The target is a YbaB/EbfC DNA-binding family protein from Actinokineospora: MSTPLHNELATALAELREQQERIALAVDTVAKATTTVTTEDRMVEATVDGQGKLTELKFTGRRWRDLAPKELAARLVEVIGKAQEQSSRSSAEVFAGVMPGGVAPSMFDMSDAATVNAEIGAMFDRAVKEWR

The starting design is an 86-residue minibinder: MEEEEEEEEEKEERLRKILKKILKLIRVILTLNVFLGRVLLALSSSGGGKKAEAYKIQAENITAKIAELQEIVQELIKEMEKIEEA

Modelled complex:
Amino acid sequence: MSTPLHNELATALAELREQQERIALAVDTVAKATTTVTTEDRMVEATVDGQGKLTELKFTGRRWRDLAPKELAARLVEVIGKAQEQSSRSSAEVFAGVMPGGVAPSMFDMSDAATVNAEIGAMFDRAVKEWR
Amino acid sequence: MEEEEEEEEEKEERLRKILKKILKLIRVILTLNVFLGRVLLALSSSGGGKKAEAYKIQAENITAKIAELQEIVQELIKEMEKIEEA
Repeated sequence: MSTPLHNELATALAELREQQERIALAVDTVAKATTTVTTEDRMVEATVDGQGKLTELKFTGRRWRDLAPKELAARLVEVIGKAQEQSSRSSAEVFAGVMPGGVAPSMFDMSDAATVNAEIGAMFDRAVKEWR
Repeated sequence: MEEEEEEEEEKEERLRKILKKILKLIRVILTLNVFLGRVLLALSSSGGGKKAEAYKIQAENITAKIAELQEIVQELIKEMEKIEEA
């Protein structure tokens, strides 16, 4: 292999390795992240991990004892939901920084496995056909 | 002398053709790695159940496709090495 061709191949392989490392780091960053949200009155605090799993609830002071159970439950649902939403937004920002072509909210919102699988399958089939 | 030059030009053109194919495959692998990372993140956020199983199957499918393309890239690299040694 000539020196220009060898350099071009080595550059492409290095780019692949570098991207794989950046994605692995982003996944690790999100996996280790925590998000904490507090109610406006600071009675209840919820903490979720990078996957959005609730890991801690903290009750501060004694004023939460004055709430009826239904009111306290509503407060909990609200603060947990806000923590999970904020965690999801933080994760989206991390991955937007490493994805080719910039941020695509629709790509991150691909919650339908069938749609994502079809797009991936089409991409793969095209690549294999062009190689053959 | 002229014949030797033509053989080297033909060899170089064959190598460039193979390299072009490798570069296209690497671009697809780069894109599939992004999709895989995203699916793995979604799996972590799914909380289990039916959605988690779908993401797991999807991640397994993407991983298998990446491995298949990487094998093709390695075979093409070996082909380039054989041409250079000929």

The site is long and largely hydrophobic. Binder helix 1 runs along the target's N-terminal helix, where Leu5, Leu9 and Leu16 lie beside the polar Glu8, Glu15 and Gln19, and reaches the target loop containing Met99 and Phe108. Both binder helices meet the target's C-terminal helix, which presents Ile120, Met123, Phe124 and Trp131.

Every structure and binding outcome here is computed, with no measurement behind it. Each variant is compared with the parent, the best design so far, and all mutations are in the binder.

Leu69Asp, in helix 2, is expected to hurt. Both side chains lie against target Phe124, but aspartate brings a charge to the aromatic ring, probably a poor exchange for leucine. Binder Glu68 also loses contact with that ring.

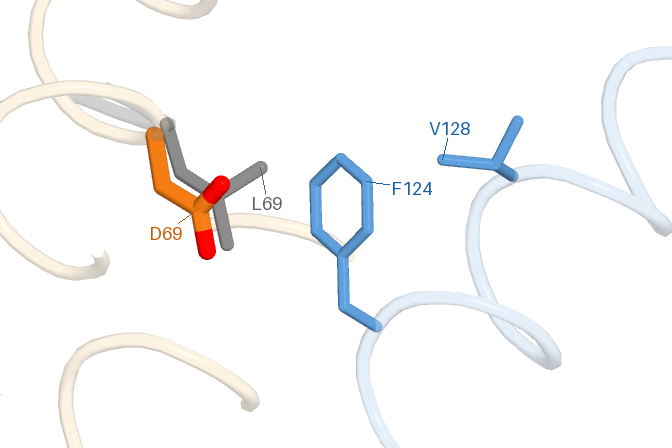
Leu69Asp beside target Phe124 and Val128, with the old side chain in gray, the new one in orange and target residues in blue. In every panel, a dashed line is a polar contact in that particular model; the text goes by what most predictions agree on, which may be fewer bonds.

Leu23Met, Asn33Pro, Gln58Met and Ile72Phe together greatly reduce predicted binding. In the parent, binder Leu23 meets target Glu8 and binder Ile72 meets target Trp131, while the other two positions only graze the surface. The variant cannot be placed reliably on the target, so its contacts are unknown. A proline within helix 1 is a plausible culprit because it interrupts backbone hydrogen bonding, though it is not tested alone.

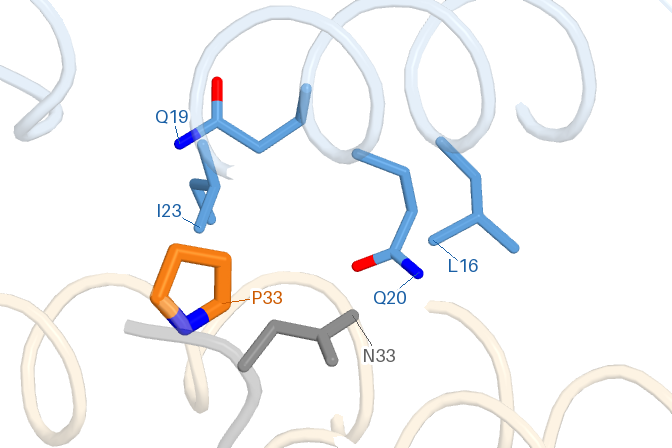
Asn33Pro with target Leu16, Gln19, Gln20 and Ile23.

With Leu30Lys, in helix 1, predicted binding is greatly improved. Leucine rests against target Leu16 and Gln19. Lysine keeps both contacts and adds a salt bridge to target Glu15, while its backbone hydrogen-bonds to target Gln19. Its hydrocarbon stem and charged tip seem well suited to this border between nonpolar and acidic surface. Farther along, binder Leu43 and Gly47 gain contacts with target Gln51. This variant becomes the parent.

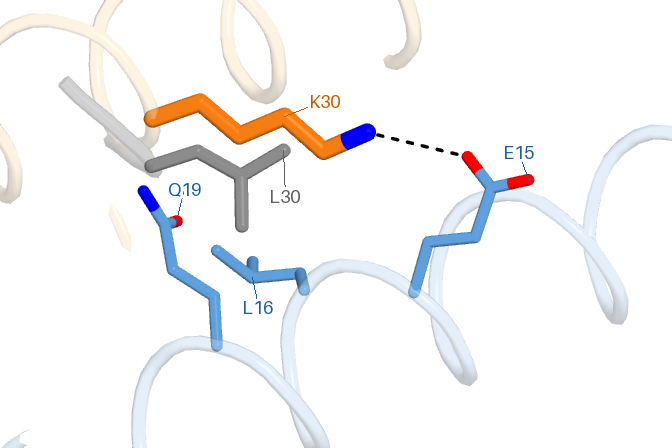
Leu30Lys with target Glu15, Leu16 and Gln19.

Combining Ile26Leu, Phe35Trp, Arg38Leu and Ser46Asp leaves predicted binding about the same. Binder Trp35 spreads over target Pro105, Met110, Val116, Glu119 and Ile120, and binder Leu38 settles near target Phe95. However, position 26 gives up target Leu16, positions 32 and 35 give up target Met123, and Asp46 in the binder's loop finds no stable partner. The gains and losses may cancel, and the parent is kept.

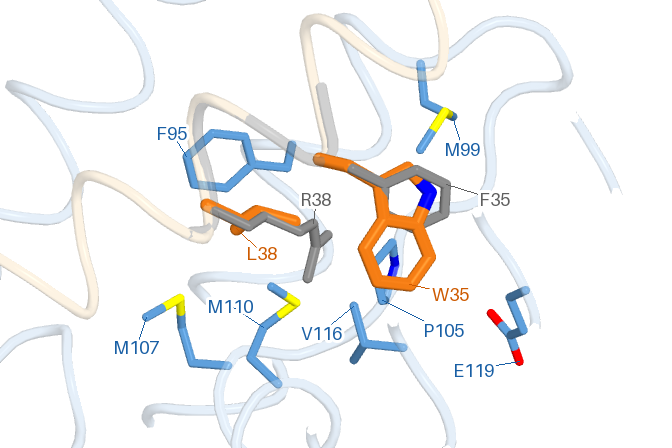
Phe35Trp and Arg38Leu near target Phe95, Pro105, Met110, Val116 and Glu119, with the old binder superimposed on the new pose.

The set Arg38Leu, Ser44Gln, Lys65Phe and Met80Phe is expected to hurt badly. Binder Leu38 reaches target Phe95 and Phe108, binder Gln44 only brushes the surface, and binder Phe65 keeps lysine's partners. Position 80 moves from target Met1 to Leu5, His6 and Leu9, while helix 1 loses contacts with target Ser2, Glu8 and Leu13. The fit along the target's N-terminal helix may be disturbed, but no single mutation can be blamed.

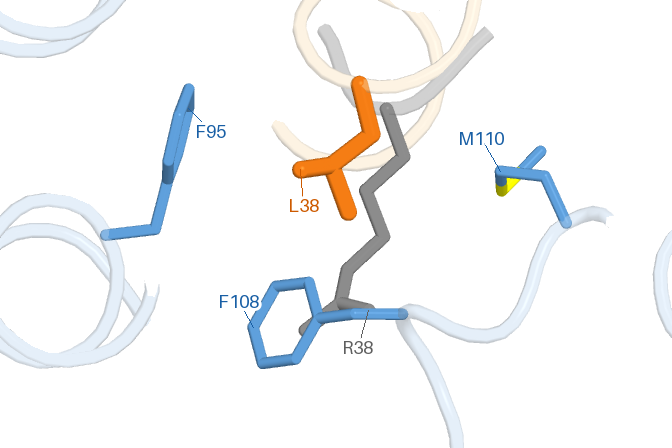
Arg38Leu near target Phe95, Phe108 and Met110, with the old binder superimposed on the new pose.

Ile29Trp, in helix 1, reduces predicted binding. Tryptophan touches target Leu16 just as isoleucine does, so the added bulk finds no new partner. A few contacts form with the target's C-terminal helix, but the far end of helix 1 loses its hold on target Gln51, Ser88 and Phe95. The large ring may shift how the helix sits.

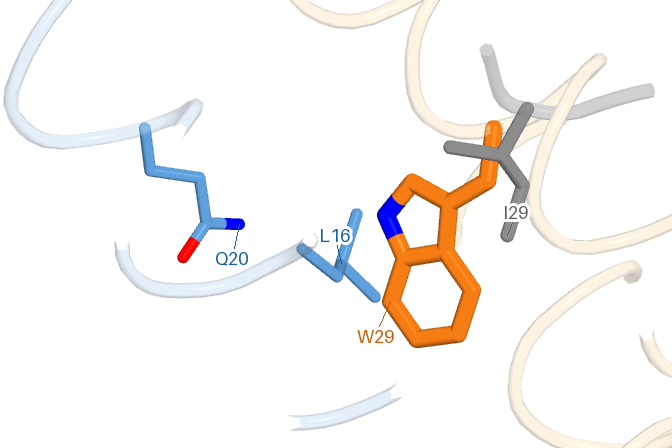
Ile29Trp with target Leu16 and Gln20.

Predicted binding falls sharply with Lys30Asn. The short, neutral asparagine only skims target Leu16 and Gln19, and both the salt bridge to target Glu15 and the backbone hydrogen bond disappear. Taken with the earlier leucine, this suggests that the position benefits from length and positive charge together.

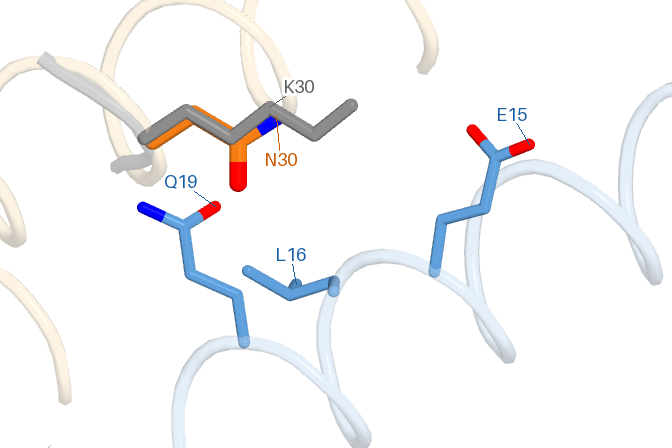
Lys30Asn with target Glu15, Leu16 and Gln19.

Lys65Val, in helix 2, is expected to hurt. Lysine lies across target Ile120 and Phe124, whereas valine reaches only Phe124, and no new contact makes up the difference. A long side chain probably covers this patch better, and valine's branching near the backbone is also less favorable in a helix.

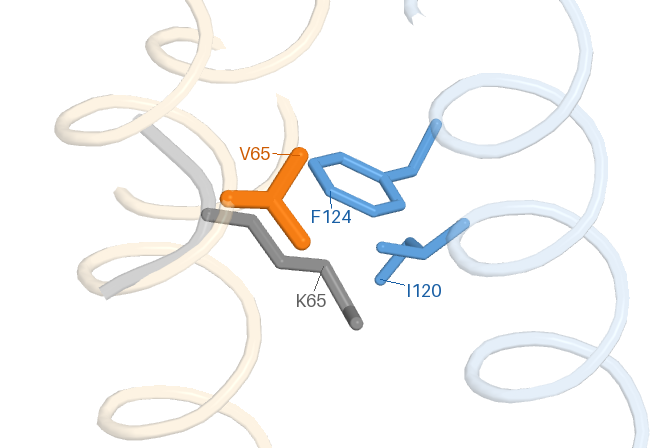
Lys65Val with target Ile120 and Phe124.

For Val39Leu, late in helix 1, predicted binding is reduced. Neither side chain touches the target consistently, so local contacts do not explain the result. Elsewhere, binder Leu32 separates from target Met123, and binder Gln58 loses a hydrogen bond to target Asn117.

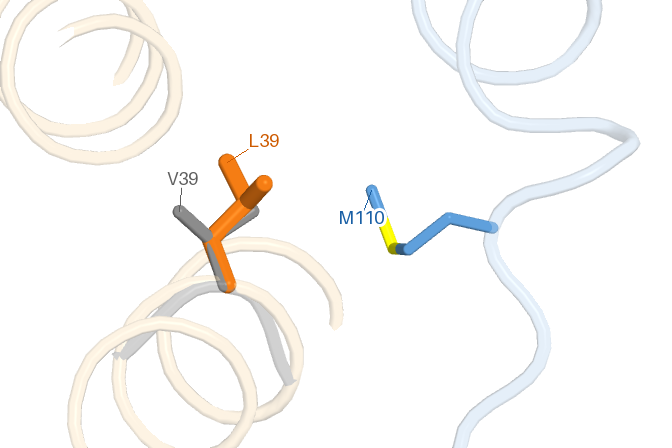
Val39Leu with target Met110.

A variant carrying Leu23Ile, Ile26Val, Leu43Val and Gln70Ile has much weaker predicted binding. Binder Val26 keeps target Leu16 but no longer reaches Ala12 or Leu13. Position 23 draws back from target Glu8, position 43 leaves target Gln51, and position 70 loses its hydrogen bond to target Gln20. Binder Lys30 also loses some packing. All four new residues branch near the backbone, and their limited reach may thin the interface collectively.

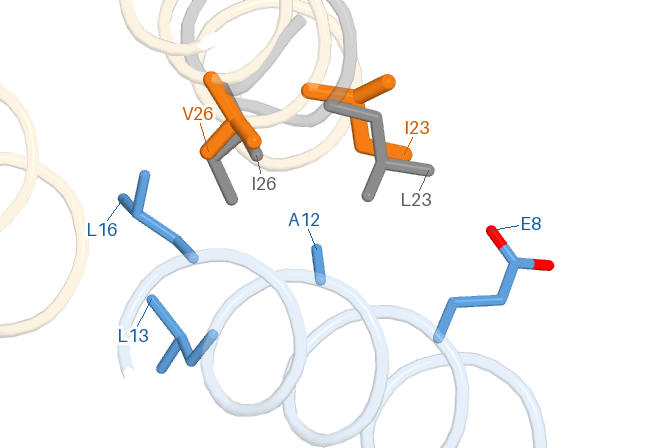
Ile26Val and Leu23Ile with target Glu8, Ala12, Leu13 and Leu16.

Together, Glu12Met, Ile26Met, Ile29Leu and Gln70Leu are expected to hurt. The nonpolar replacements at positions 12 and 70 remove hydrogen bonds to target Ser2 and Gln20. Binder Met26 loses target Leu13, and binder Leu29 scarcely reaches target Leu16. Binder Leu70 does gain packing against target Leu13, Leu16 and Arg17, but the new contacts apparently fail to offset the losses.

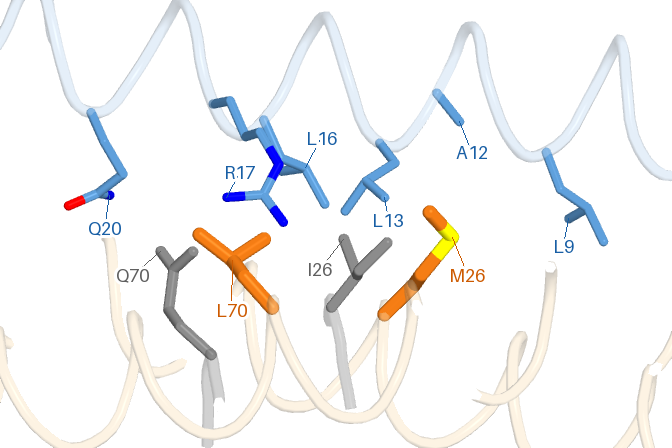
Ile26Met and Gln70Leu with target Leu9, Ala12, Leu13, Leu16, Arg17 and Gln20.

Leu23Arg, Val39Leu, Leu41Ile and Ser44Ile, all in helix 1, lower predicted binding. Binder Arg23 forms a salt bridge with target Glu8, and binder Leu39 now touches target Met110. Position 41 keeps target Phe95 but trades Ser91 and Ala92 for Val27, Val30 and Gln51, while binder Ile44 has no lasting contact. Since Val39Leu is unfavorable alone, it may contribute here, and the salt bridge cannot be judged separately.

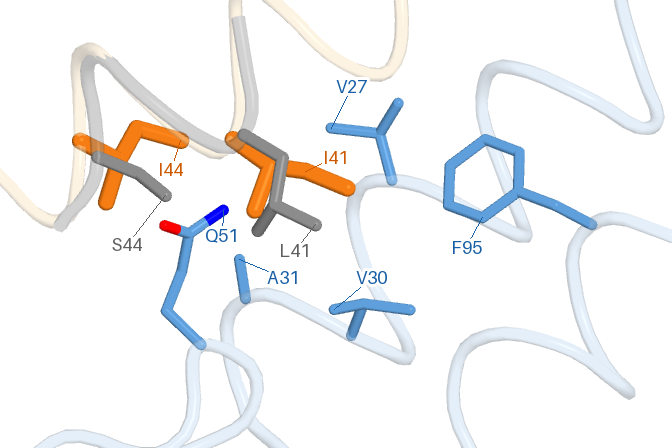
Leu41Ile and Ser44Ile near target Val27, Val30, Ala31, Gln51 and Phe95, with the old binder superimposed on the new pose.

Leu23Lys, Leu32Phe, Gly37Ala and Lys65Arg are expected to help as a group. Binder Lys23 turns a packing contact with target Glu8 into a salt bridge. Binder Phe32 spans target Ile120, Met123 and Phe124, where leucine meets only Met123. Binder Arg65 keeps target Phe124 but lets go of Ile120, a loss the new ring may cover. Binder Ala37 makes only light contact and may steady helix 1, as alanine favors helices more than glycine does. The individual contributions are unresolved, and all four mutations pass into the new parent.

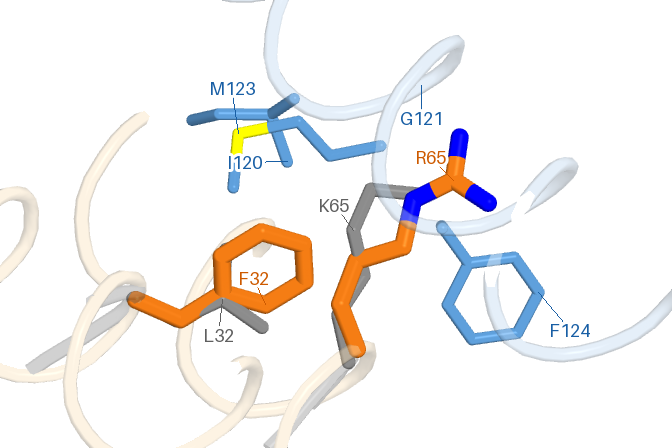
Leu32Phe and Lys65Arg with target Ile120, Gly121, Met123 and Phe124.

With Arg38Met, predicted binding is reduced. Arginine extends from helix 1 to Phe108 in the target's loop, whereas methionine only grazes target Met99 and Met110. Losing the contact with the aromatic ring is a likely cause, even though binder Ala42 picks up target Met110.

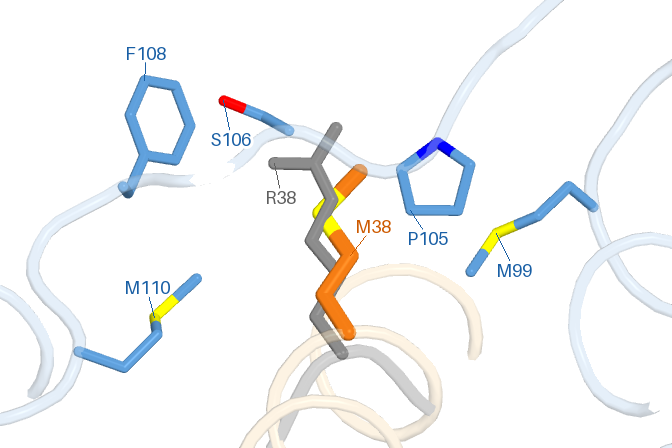
Arg38Met with target Met99, Pro105, Ser106, Phe108 and Met110.

Val28Leu, in helix 1, leaves predicted binding essentially unchanged. The side chain switches from target Ala127 to Met123, one helical turn away, and other binder residues both gain and lose contacts. This looks like an even exchange of hydrophobic packing, and the parent retains valine.

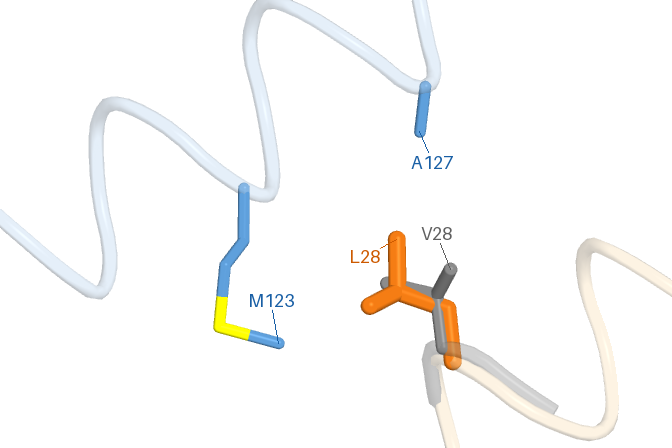
Val28Leu with target Met123 and Ala127.

The combination of Phe32Asn, Arg38Tyr, Ala52Ser and Glu68Asp is expected to hurt. The small, polar asparagine gives up nearly all of phenylalanine's contact with target Ile120, Met123 and Phe124, and binder Asp68 falls short of target Phe124. Binder Tyr38 exchanges target Phe108 for Pro105 and Met110, while position 52 remains peripheral. Poorer coverage of the target's C-terminal helix is a reasonable explanation, although the mutations are not separated.

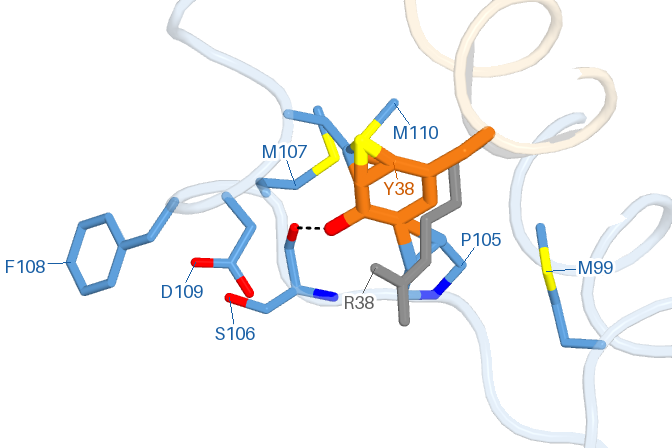
Arg38Tyr with target Met99, Pro105, Met107, Phe108 and Met110.

The best design carries Leu23Lys, Leu30Lys, Leu32Phe, Gly37Ala and Lys65Arg. Its interface is modelled with confidence, and its predicted binding is greatly improved over the start.

Its sequence is: MEEEEEEEEEKEERLRKILKKIKKLIRVIKTFNVFLARVLLALSSSGGGKKAEAYKIQAENITARIAELQEIVQELIKEMEKIEEA

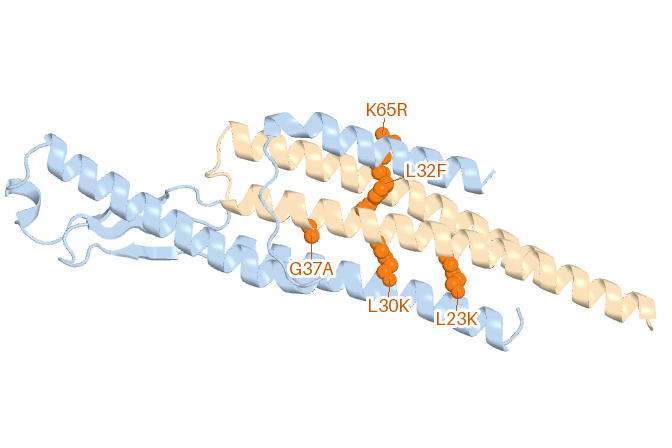
The whole final complex, with the target in pale blue, the binder in pale orange and side chains that differ from the start as orange spheres.

The predictions favor a hydrophobic binder face edged with long, positively charged side chains. The clearest preference is for lysine at binder position 30, within reach of target Glu15 and Gln19. Lysine at 23, opposite target Glu8, and phenylalanine at 32, over target Ile120, Met123 and Phe124, fit the same picture, though their support comes from grouped mutations. Single mutations favor keeping binder Ile29 against target Leu16, binder Arg38 against target Phe108, and binder Leu69 and a long side chain at 65 against target Phe124. Position 28 accepts either valine or leucine.

The predictions argue against aspartate at binder position 69, tryptophan at 29, leucine at 39, methionine at 38 and short side chains at 30 or 65. More tentatively, they disfavor proline within helix 1 and smaller residues at 26 or 32. Extra hydrophobic bulk is not reliably rewarded, since new packing in one place often comes with lost contacts elsewhere along this long site.